Variants of an antibody Fv against ribosomal protein uL22

The starting design is an antibody Fv set against a mostly helical face of the large ribosomal subunit protein uL22, from the FCB group of bacteria. None of these binders has been made or assayed, so structures and outcomes alike are computed.

Target: MEAQAVLKQIGVPTTKVRQLIDLIRGKPVDEALTILRFSPRPVAKLVEKTLRSAISNGINQDEENPVDADDLYVIRVFADEGRDLKRIRPRARGSADRIRKRHCNLTVVVSDEVN

Starting design: VH: EVQLVQSGAEVKKPGESLKISCKGSGYNFASSLIGWVRQMPGKGLEWMGDIFPRSSLTYYSEKFKVQVTISADKSISTAYLQWSSLKASDTAMYYCARISVLSGIPALYWGQGTLVTVSS VL: DIVMTQTPLSLSVTPGQPASISCRSSQSLYSEALGDSLHWYLQKPGQSPQLLIYEVSNRFEGVPDRFSGSGSGTDFTLKISRVEAEDVGVYYCMQTLQKPFTFGQGTKVEIK

Here is the predicted structure of the unmutated complex.
């Protein structure tokens, strides 16, 4: 089975998110959570939240055949470019032009089957 | 059933080396964090460091960083705590403990302890 | 390192009377993922530590309901509503929010 979670419009550049998620790709979920929990990077908290949502989605997906969370792996994880945040102060010329917050969308997919 | 079984008590002299072990069973050993805890005679508990056996990702508390080596052999589900040169101040009880970040139930499973006595 | 401070360090209790142990952390133990990462252990004489309460207030299986935990952020309390002879030992709080994991100094509970 597969389950996923998506966290949209994270206010962190895609390249920084990708550096972190490369460490968890293919890992059992407890190992991935350990890496994220004790990472010094602030974005690790958002990735952890997304991974836990994916795990919860997987556990709750089939009540007749519940999946043991200990059997889950991070089979896919990726970040795509999101939309840039609009400027909140539209009349502030010059200073507003140098404020461009990059965003990304994070997808975490877990499964009890390794492909 | 999850079990952590440690090696037996040790009596050593200063300057000798020592490697004590903690064998885990009843769970996926390679995929769970294993830590070492020191308890000096009549004192409290101190986290020394830990290892994730699958990746060999290892952490040392600053106090213990140059004092001990933590390692694991996942093929035999065993973690190790090692001294290259023991001091009398290393006399203590040493516990291993399993941590699971996934479950949120930390250090539920402890080894029985290994008493290390270092005397001249 | 997160410093965990327990008070009192020693407690002598008449059987059947309540006991209360305080644990204070040098910084918040809260995370959005797990809430407060504060746990309580009992080490009975000659034994390994055993889990009593995890994540502030959750009683582990088999732990009597006379044990309860409360608190948040930096201030946490373990209460024993009626102390029994089997409750003798040293109680530790432990944080697992960040490494190194740290324990309080311990509170020795004895029966008068």
């Amino acid at each position: 089975m597969e389950a996923q979670a998506v966290l949209k419009q994270i206010g962190v550049p895609t390249t920084k998110v990708r550096q972190l998620i490369d460490l968890i790709r293919g890992k059992p979920v407890d190992e991935a959570l350990t890496i994220l929990r004790f990472s010094p990077r602030p974005v690790a908290k958002l990735v952890e939240k997304t991974l836990r949502s994916a795990i919860s989605n997987g556990i709750n997906q089939d009540e007749e055949n519940p999946v043991d969370a200990d059997d889950l792996y991070v089979i896919r994880v990726f970040a795509d470019e999101g939309r840039d945040l609009k400027r909140i102060r539209p009349r502030a010329r010059g200073s507003a032009d140098r404020i461009r917050k990059r965003h990304c969308n994070l997808t975490v997919v877990v499964s009890d089957e390794v492909n | 059933e999850v079990q952590l079984v440690q090696s037996g008590a040790e009596v050593k002299k200063p300057g000798e080396s020592l490697k004590i072990s903690c064998k885990g069973s009843g769970y996926n050993f390679a995929s769970s964090l294993i830590g070492w805890v020191r308890q000096m005679p009549g004192k409290g508990l101190e986290w020394m460091g830990d290892i994730f056996p699958r990746s060999s990702l290892t952490y040392y508390s600053e106090k213990f960083k140059v004092q001990v080596t933590i390692s694991a052999d996942k093929s035999i589900s065993t973690a190790y705590l090692q001294w290259s040169s023991l001091k009398a101040s290393d006399t203590a009880m040493y516990y291993c403990a399993r941590i699971s970040v996934l479950s949120g139930i930390p250090a539920l499973y402890w080894g029985q302890g290994t008493l290390v006595t270092v005397s001249s | 390192d997160i410093v965990m401070t327990q008070t009192p360090l020693s407690l002598s209790v008449t059987p059947g009377q309540p006991a209360s142990i305080s644990c204070r952390s040098s910084q918040s133990l809260y995370s959005e993922a797990l809430g407060d990462s504060l746990h309580w252990y009992l080490q009975k004489p000659g034994q390994s530590p055993q889990l009593l309460i995890y994540e502030v207030s959750n009683r582990f299986e088999g732990v009597p309901d006379r044990f309860s935990g409360s608190g948040s952020g930096t201030d946490f309390t373990l209460k024993i509503s009626r102390v029994e002879a089997e409750d003798v030992g040293v109680y530790y709080c432990m944080q697992t929010l960040q490494k190194p994991f740290t324990f309080g100094q311990g509170t020795k509970v004895e029966i008068k």

Binder residues carry H: (heavy) or L: (light), and target residues have no prefix. Numbering runs sequentially along each chain.

In CDR-H2, H:Phe52 lies against Asp30, Glu31 and Thr34. In CDR-H3, H:Val101 and H:Leu102 rest on Leu33 and hydrogen-bond to Asp30 through the backbone. CDR-L3 covers Phe38, while CDR-L1 meets the charged Arg37, Glu48, Lys49 and Arg52. Each variant is built on and compared with the template, the best design so far.

1. H:Arg54Asp reverses the charge of a CDR-H2 residue resting on Pro28. Were the binder to take it on, the predicted result would be essentially unchanged binding, so the template stays. The aspartate forms a salt bridge with Lys27 but sits near Glu31, and attraction and repulsion may cancel.

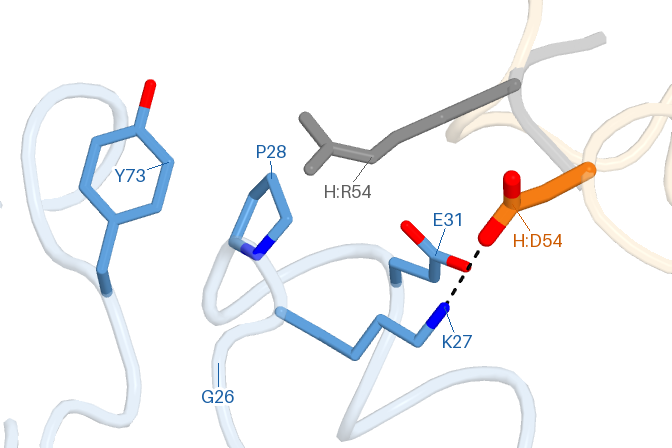
H:Arg54Asp near Lys27, Pro28 and Glu31, with the old side chain gray, the new one orange and target residues blue. These views use one predicted model apiece and draw its polar contacts as dashes; the description keeps to bonds found in a majority of the models.

2. H:Arg54Lys and H:Ser55Arg replace the Pro28 contact and a neighbouring serine that hydrogen-bonds to Glu31. The pair seems to diminish predicted affinity sharply and is dropped. The variant cannot be placed reliably on the target, so there are no contacts to explain the loss.

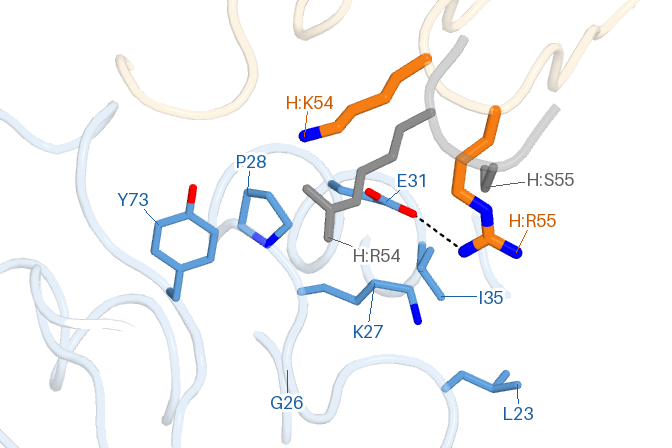
H:Arg54Lys and H:Ser55Arg with Lys27, Pro28 and Glu31.

3. L:Leu34Phe alters a CDR-L1 contact with Arg37 and Arg52, and L:Phe101Tyr a CDR-L3 contact with Phe38. As modelled, this variant probably binds far more strongly, and it becomes the template. The binder shifts: L:Phe34 lies against Glu48 and Arg52, L:Tyr101 grazes Arg37, H:Leu33 reaches Phe38, and H:Arg54 forms a salt bridge with Asp30. The gain may come from this reseating, and neither substitution can be credited alone.

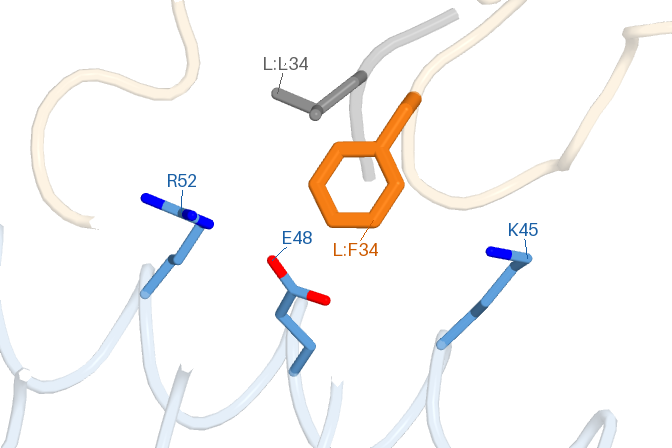
L:Leu34Phe with Lys45, Glu48 and Arg52, the old binder overlaid on the new pose.

4. H:Ser31Tyr, in CDR-H1, and H:Arg54Tyr replace a hydrogen bond donor and a salt bridge partner of Asp30. Were the binder to adopt both, the expected result would be weaker binding, so neither is kept. The pose moves, with H:Tyr31 against Lys27, Glu31 and Ile35, and H:Tyr54 just brushing Leu23. The rings apparently fail to repay the lost polar bonds.

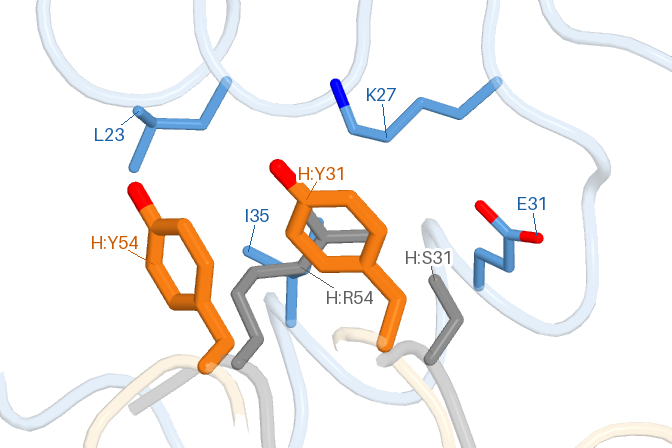
H:Ser31Tyr and H:Arg54Tyr with Leu23, Lys27, Glu31 and Ile35, the old binder overlaid on the new pose.

5. H:Val101Ile enlarges a CDR-H3 residue that touches Leu33 and makes a backbone hydrogen bond to Arg52. It seems to leave computed affinity intact, and the template stands. Isoleucine keeps both interactions and also reaches Asp30, Thr34 and Arg37, suggesting that extra contact here adds little.

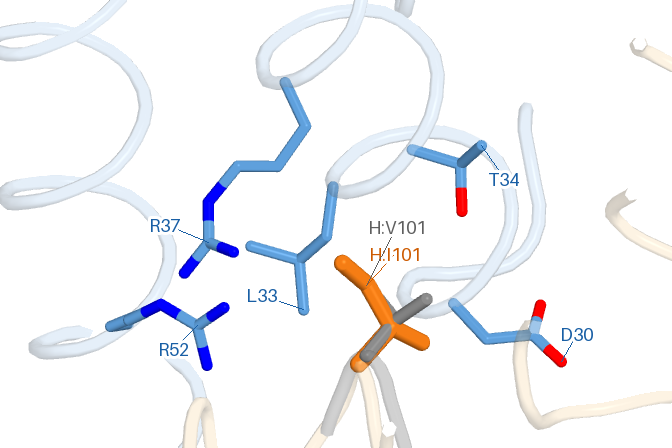
H:Val101Ile among Asp30, Leu33, Thr34, Arg37 and Arg52.

6. H:Ser31Arg replaces the serine bonded to Asp30, and H:Phe52Leu the ring over Asp30, Glu31 and Thr34. By prediction, the variant probably binds more strongly, and both substitutions carry forward. The arginine spans Asp30 and Asp70, hydrogen-bonding to the latter's backbone, while the leucine retains Glu31 and Thr34. A long, positive side chain plausibly suits this acidic patch, though the two effects cannot be separated.

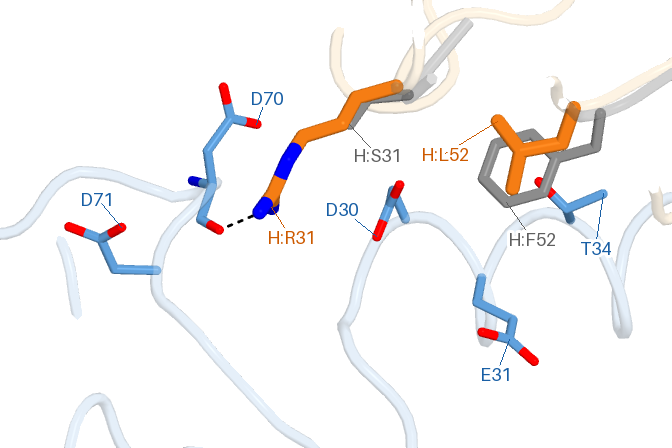
H:Ser31Arg and H:Phe52Leu with Asp30, Glu31, Thr34 and Asp70.

7. H:Ser103Ala removes the hydroxyl from a CDR-H3 residue that only skims Arg52. Were the binder to take this on, the predicted result would be a large loss of binding, so serine stays. No dependable pose emerges, and so light a contact does not explain the drop. The hydroxyl may help hold the loop in shape.

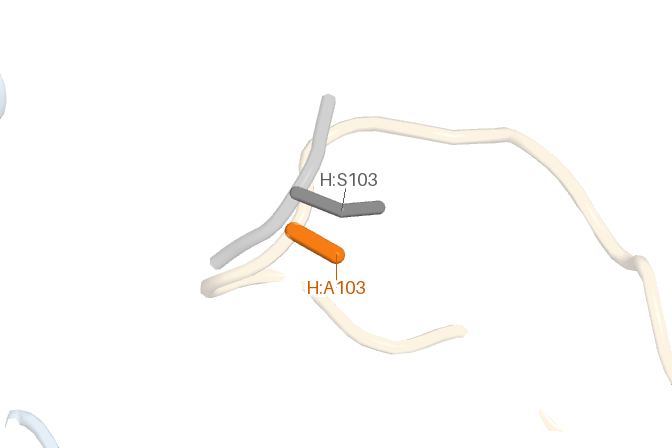
H:Ser103Ala, with no target residue near enough to draw.

8. L:Lys99Tyr changes a CDR-L3 residue lying on Phe38. It seems to enhance modelled affinity and joins the template. The tyrosine covers both Arg37 and Phe38, and nearby L:Tyr101 gains a hydrogen bond to Arg37. A neutral ring is likely a better partner than lysine for a phenylalanine flanked by positive charge.

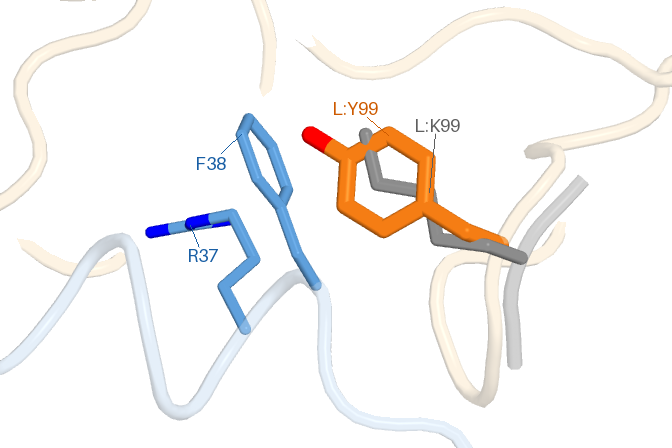
L:Lys99Tyr beside Arg37 and Phe38.

9. H:Val101Gln alters the contact with Leu33 and Arg52, while L:Phe34Asp removes a ring now spread across Lys45, Glu48, Lys49 and Arg52. As computed, the variant probably binds about as strongly, and the template is unchanged. The glutamine hydrogen-bonds to Thr34 and the Asp30 backbone, and the aspartate forms salt bridges with Lys45 and Arg52. These bonds may only offset the lost packing and the cost of stripping water from polar groups.

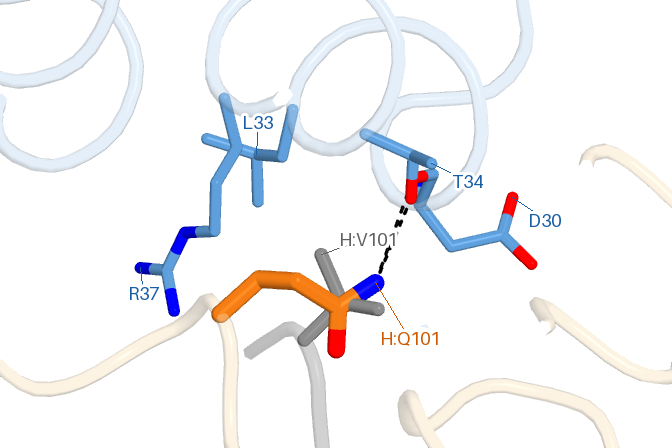
H:Val101Gln with Asp30, Leu33, Thr34 and Arg37.

10. L:Thr96Val swaps a hydroxyl for a methyl on a CDR-L3 residue that scarcely reaches Lys45. Were the binder to adopt it, no real change in binding would be expected, and threonine is retained. Valine is equally peripheral, which probably explains the indifference.

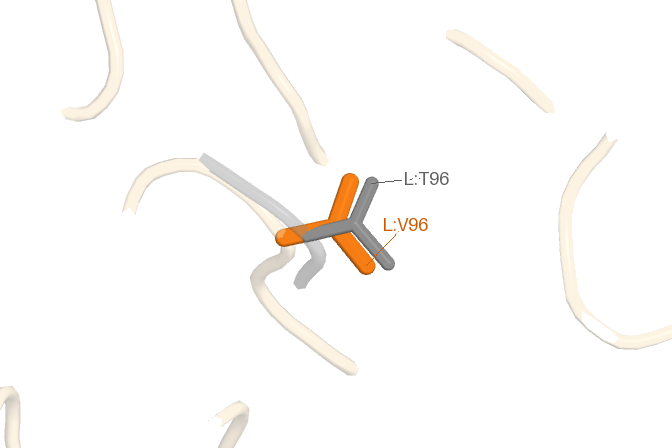
L:Thr96Val, with no target residue within drawing range.

11. H:Leu52Val shortens the side chain that, in the current template, meets Asp30, Glu31 and Thr34. It seems to diminish predicted affinity greatly and is set aside. Valine only grazes Thr34, while H:Ser55 loses Glu31 and H:Leu57 loses Thr34. The position appears to need the reach that leucine and phenylalanine both have.

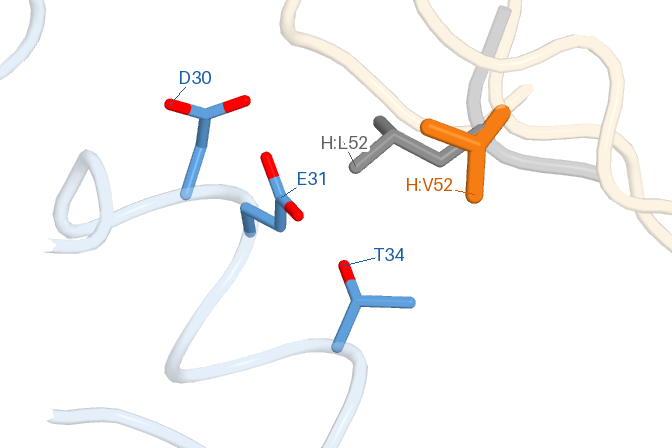
H:Leu52Val facing Asp30, Glu31 and Thr34.

12. H:Gly104Arg adds a long side chain where CDR-H3 makes faint contact with Arg52. As modelled, the variant probably binds more strongly, and it becomes the template. The arginine forms a salt bridge with Glu48 and lies along Arg52, which apparently outweighs repulsion from Lys45 and Arg52.

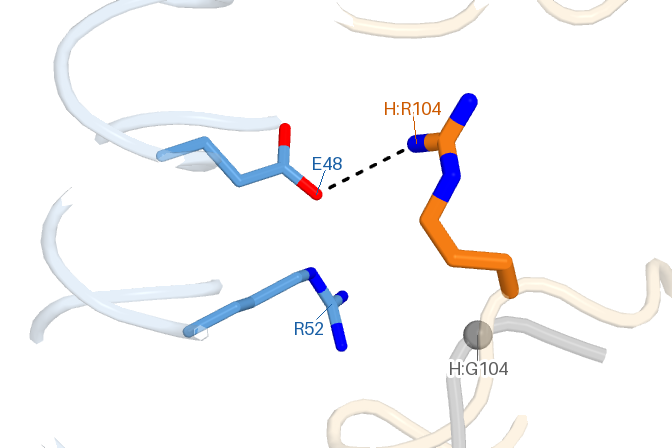
H:Gly104Arg with Glu48 and Arg52.

13. H:Arg54Asn replaces an arginine that now touches Pro28 and pairs with Asp30 and Glu31, while L:Ala33Trp enlarges a CDR-L1 residue tucked against Lys45, Leu46 and Lys49. Were the binder to take on both, predicted binding would fall, so the template stays. The asparagine hardly reaches Glu31, and the tryptophan settles elsewhere, on Arg52, Ser53 and Ser56. Lost salt bridges, excess bulk or both could be responsible.

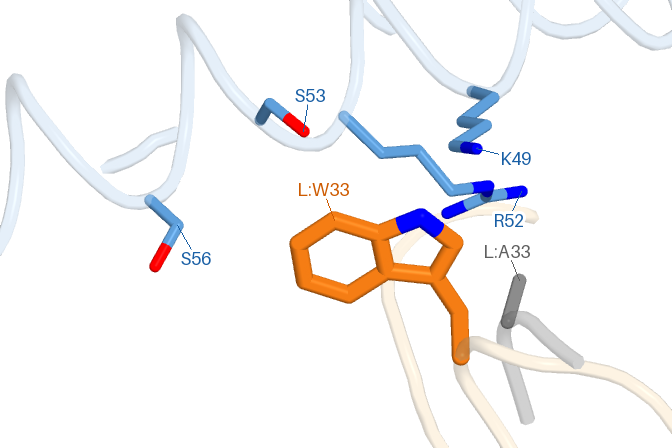
L:Ala33Trp with Lys49, Arg52, Ser53 and Ser56, the old binder overlaid on the new pose.

14. H:Arg54Asn removes the same salt bridges, this time alongside H:Ser100Gln, at a CDR-H3 position with a backbone hydrogen bond to Arg37. The pair seems to leave computed affinity intact and is not carried forward. The asparagine merely brushes Asp30, and the glutamine Arg37. This hints that the salt bridges are dispensable and that tryptophan caused the previous loss, although neither variant isolates a substitution.

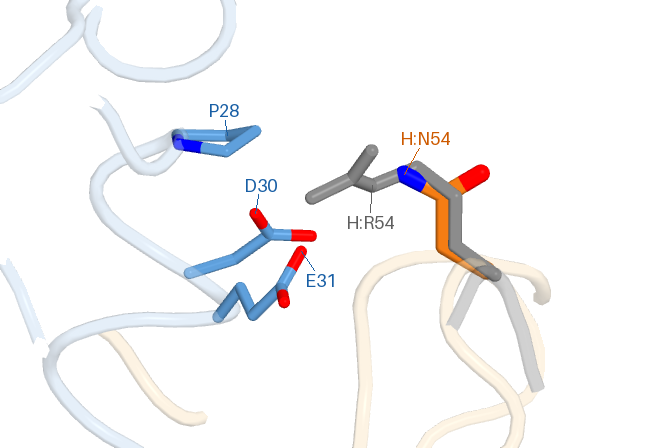
H:Arg54Asn near Pro28, Asp30 and Glu31.

The best design is variant 12, which has a confidently modelled interface and is predicted to bind far better than the start. It carries H:Ser31Arg, H:Phe52Leu, H:Gly104Arg, L:Leu34Phe, L:Lys99Tyr and L:Phe101Tyr.

Final design: VH: EVQLVQSGAEVKKPGESLKISCKGSGYNFARSLIGWVRQMPGKGLEWMGDILPRSSLTYYSEKFKVQVTISADKSISTAYLQWSSLKASDTAMYYCARISVLSRIPALYWGQGTLVTVSS VL: DIVMTQTPLSLSVTPGQPASISCRSSQSLYSEAFGDSLHWYLQKPGQSPQLLIYEVSNRFEGVPDRFSGSGSGTDFTLKISRVEAEDVGVYYCMQTLQYPYTFGQGTKVEIK

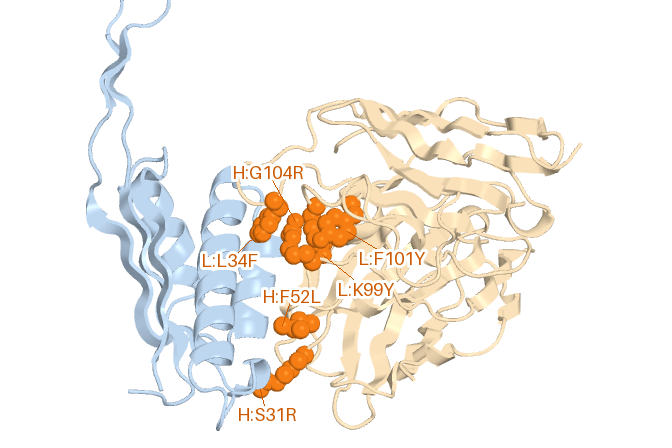
The final complex, with the target pale blue, the binder pale orange and side chains that differ from the start as orange spheres.

Against this target, the predictions most clearly favor a tyrosine at L:99 over Arg37 and Phe38, an arginine at H:104 reaching Glu48, a hydrophobic side chain with leucine's reach at H:52, and a retained serine at H:103. On the evidence of paired substitutions, they also favor arginine at H:31 between Asp30 and Asp70, phenylalanine at L:34 along the helix from Lys45 to Arg52, and tyrosine at L:101 bonded to Arg37. There is some latitude at H:54, H:101 and L:96, and added polar bonds do not guarantee a gain. The predictions argue against valine at H:52 and alanine at H:103, and against three pairings: lysine at H:54 with arginine at H:55, tyrosines at both H:31 and H:54, and asparagine at H:54 with tryptophan at L:33.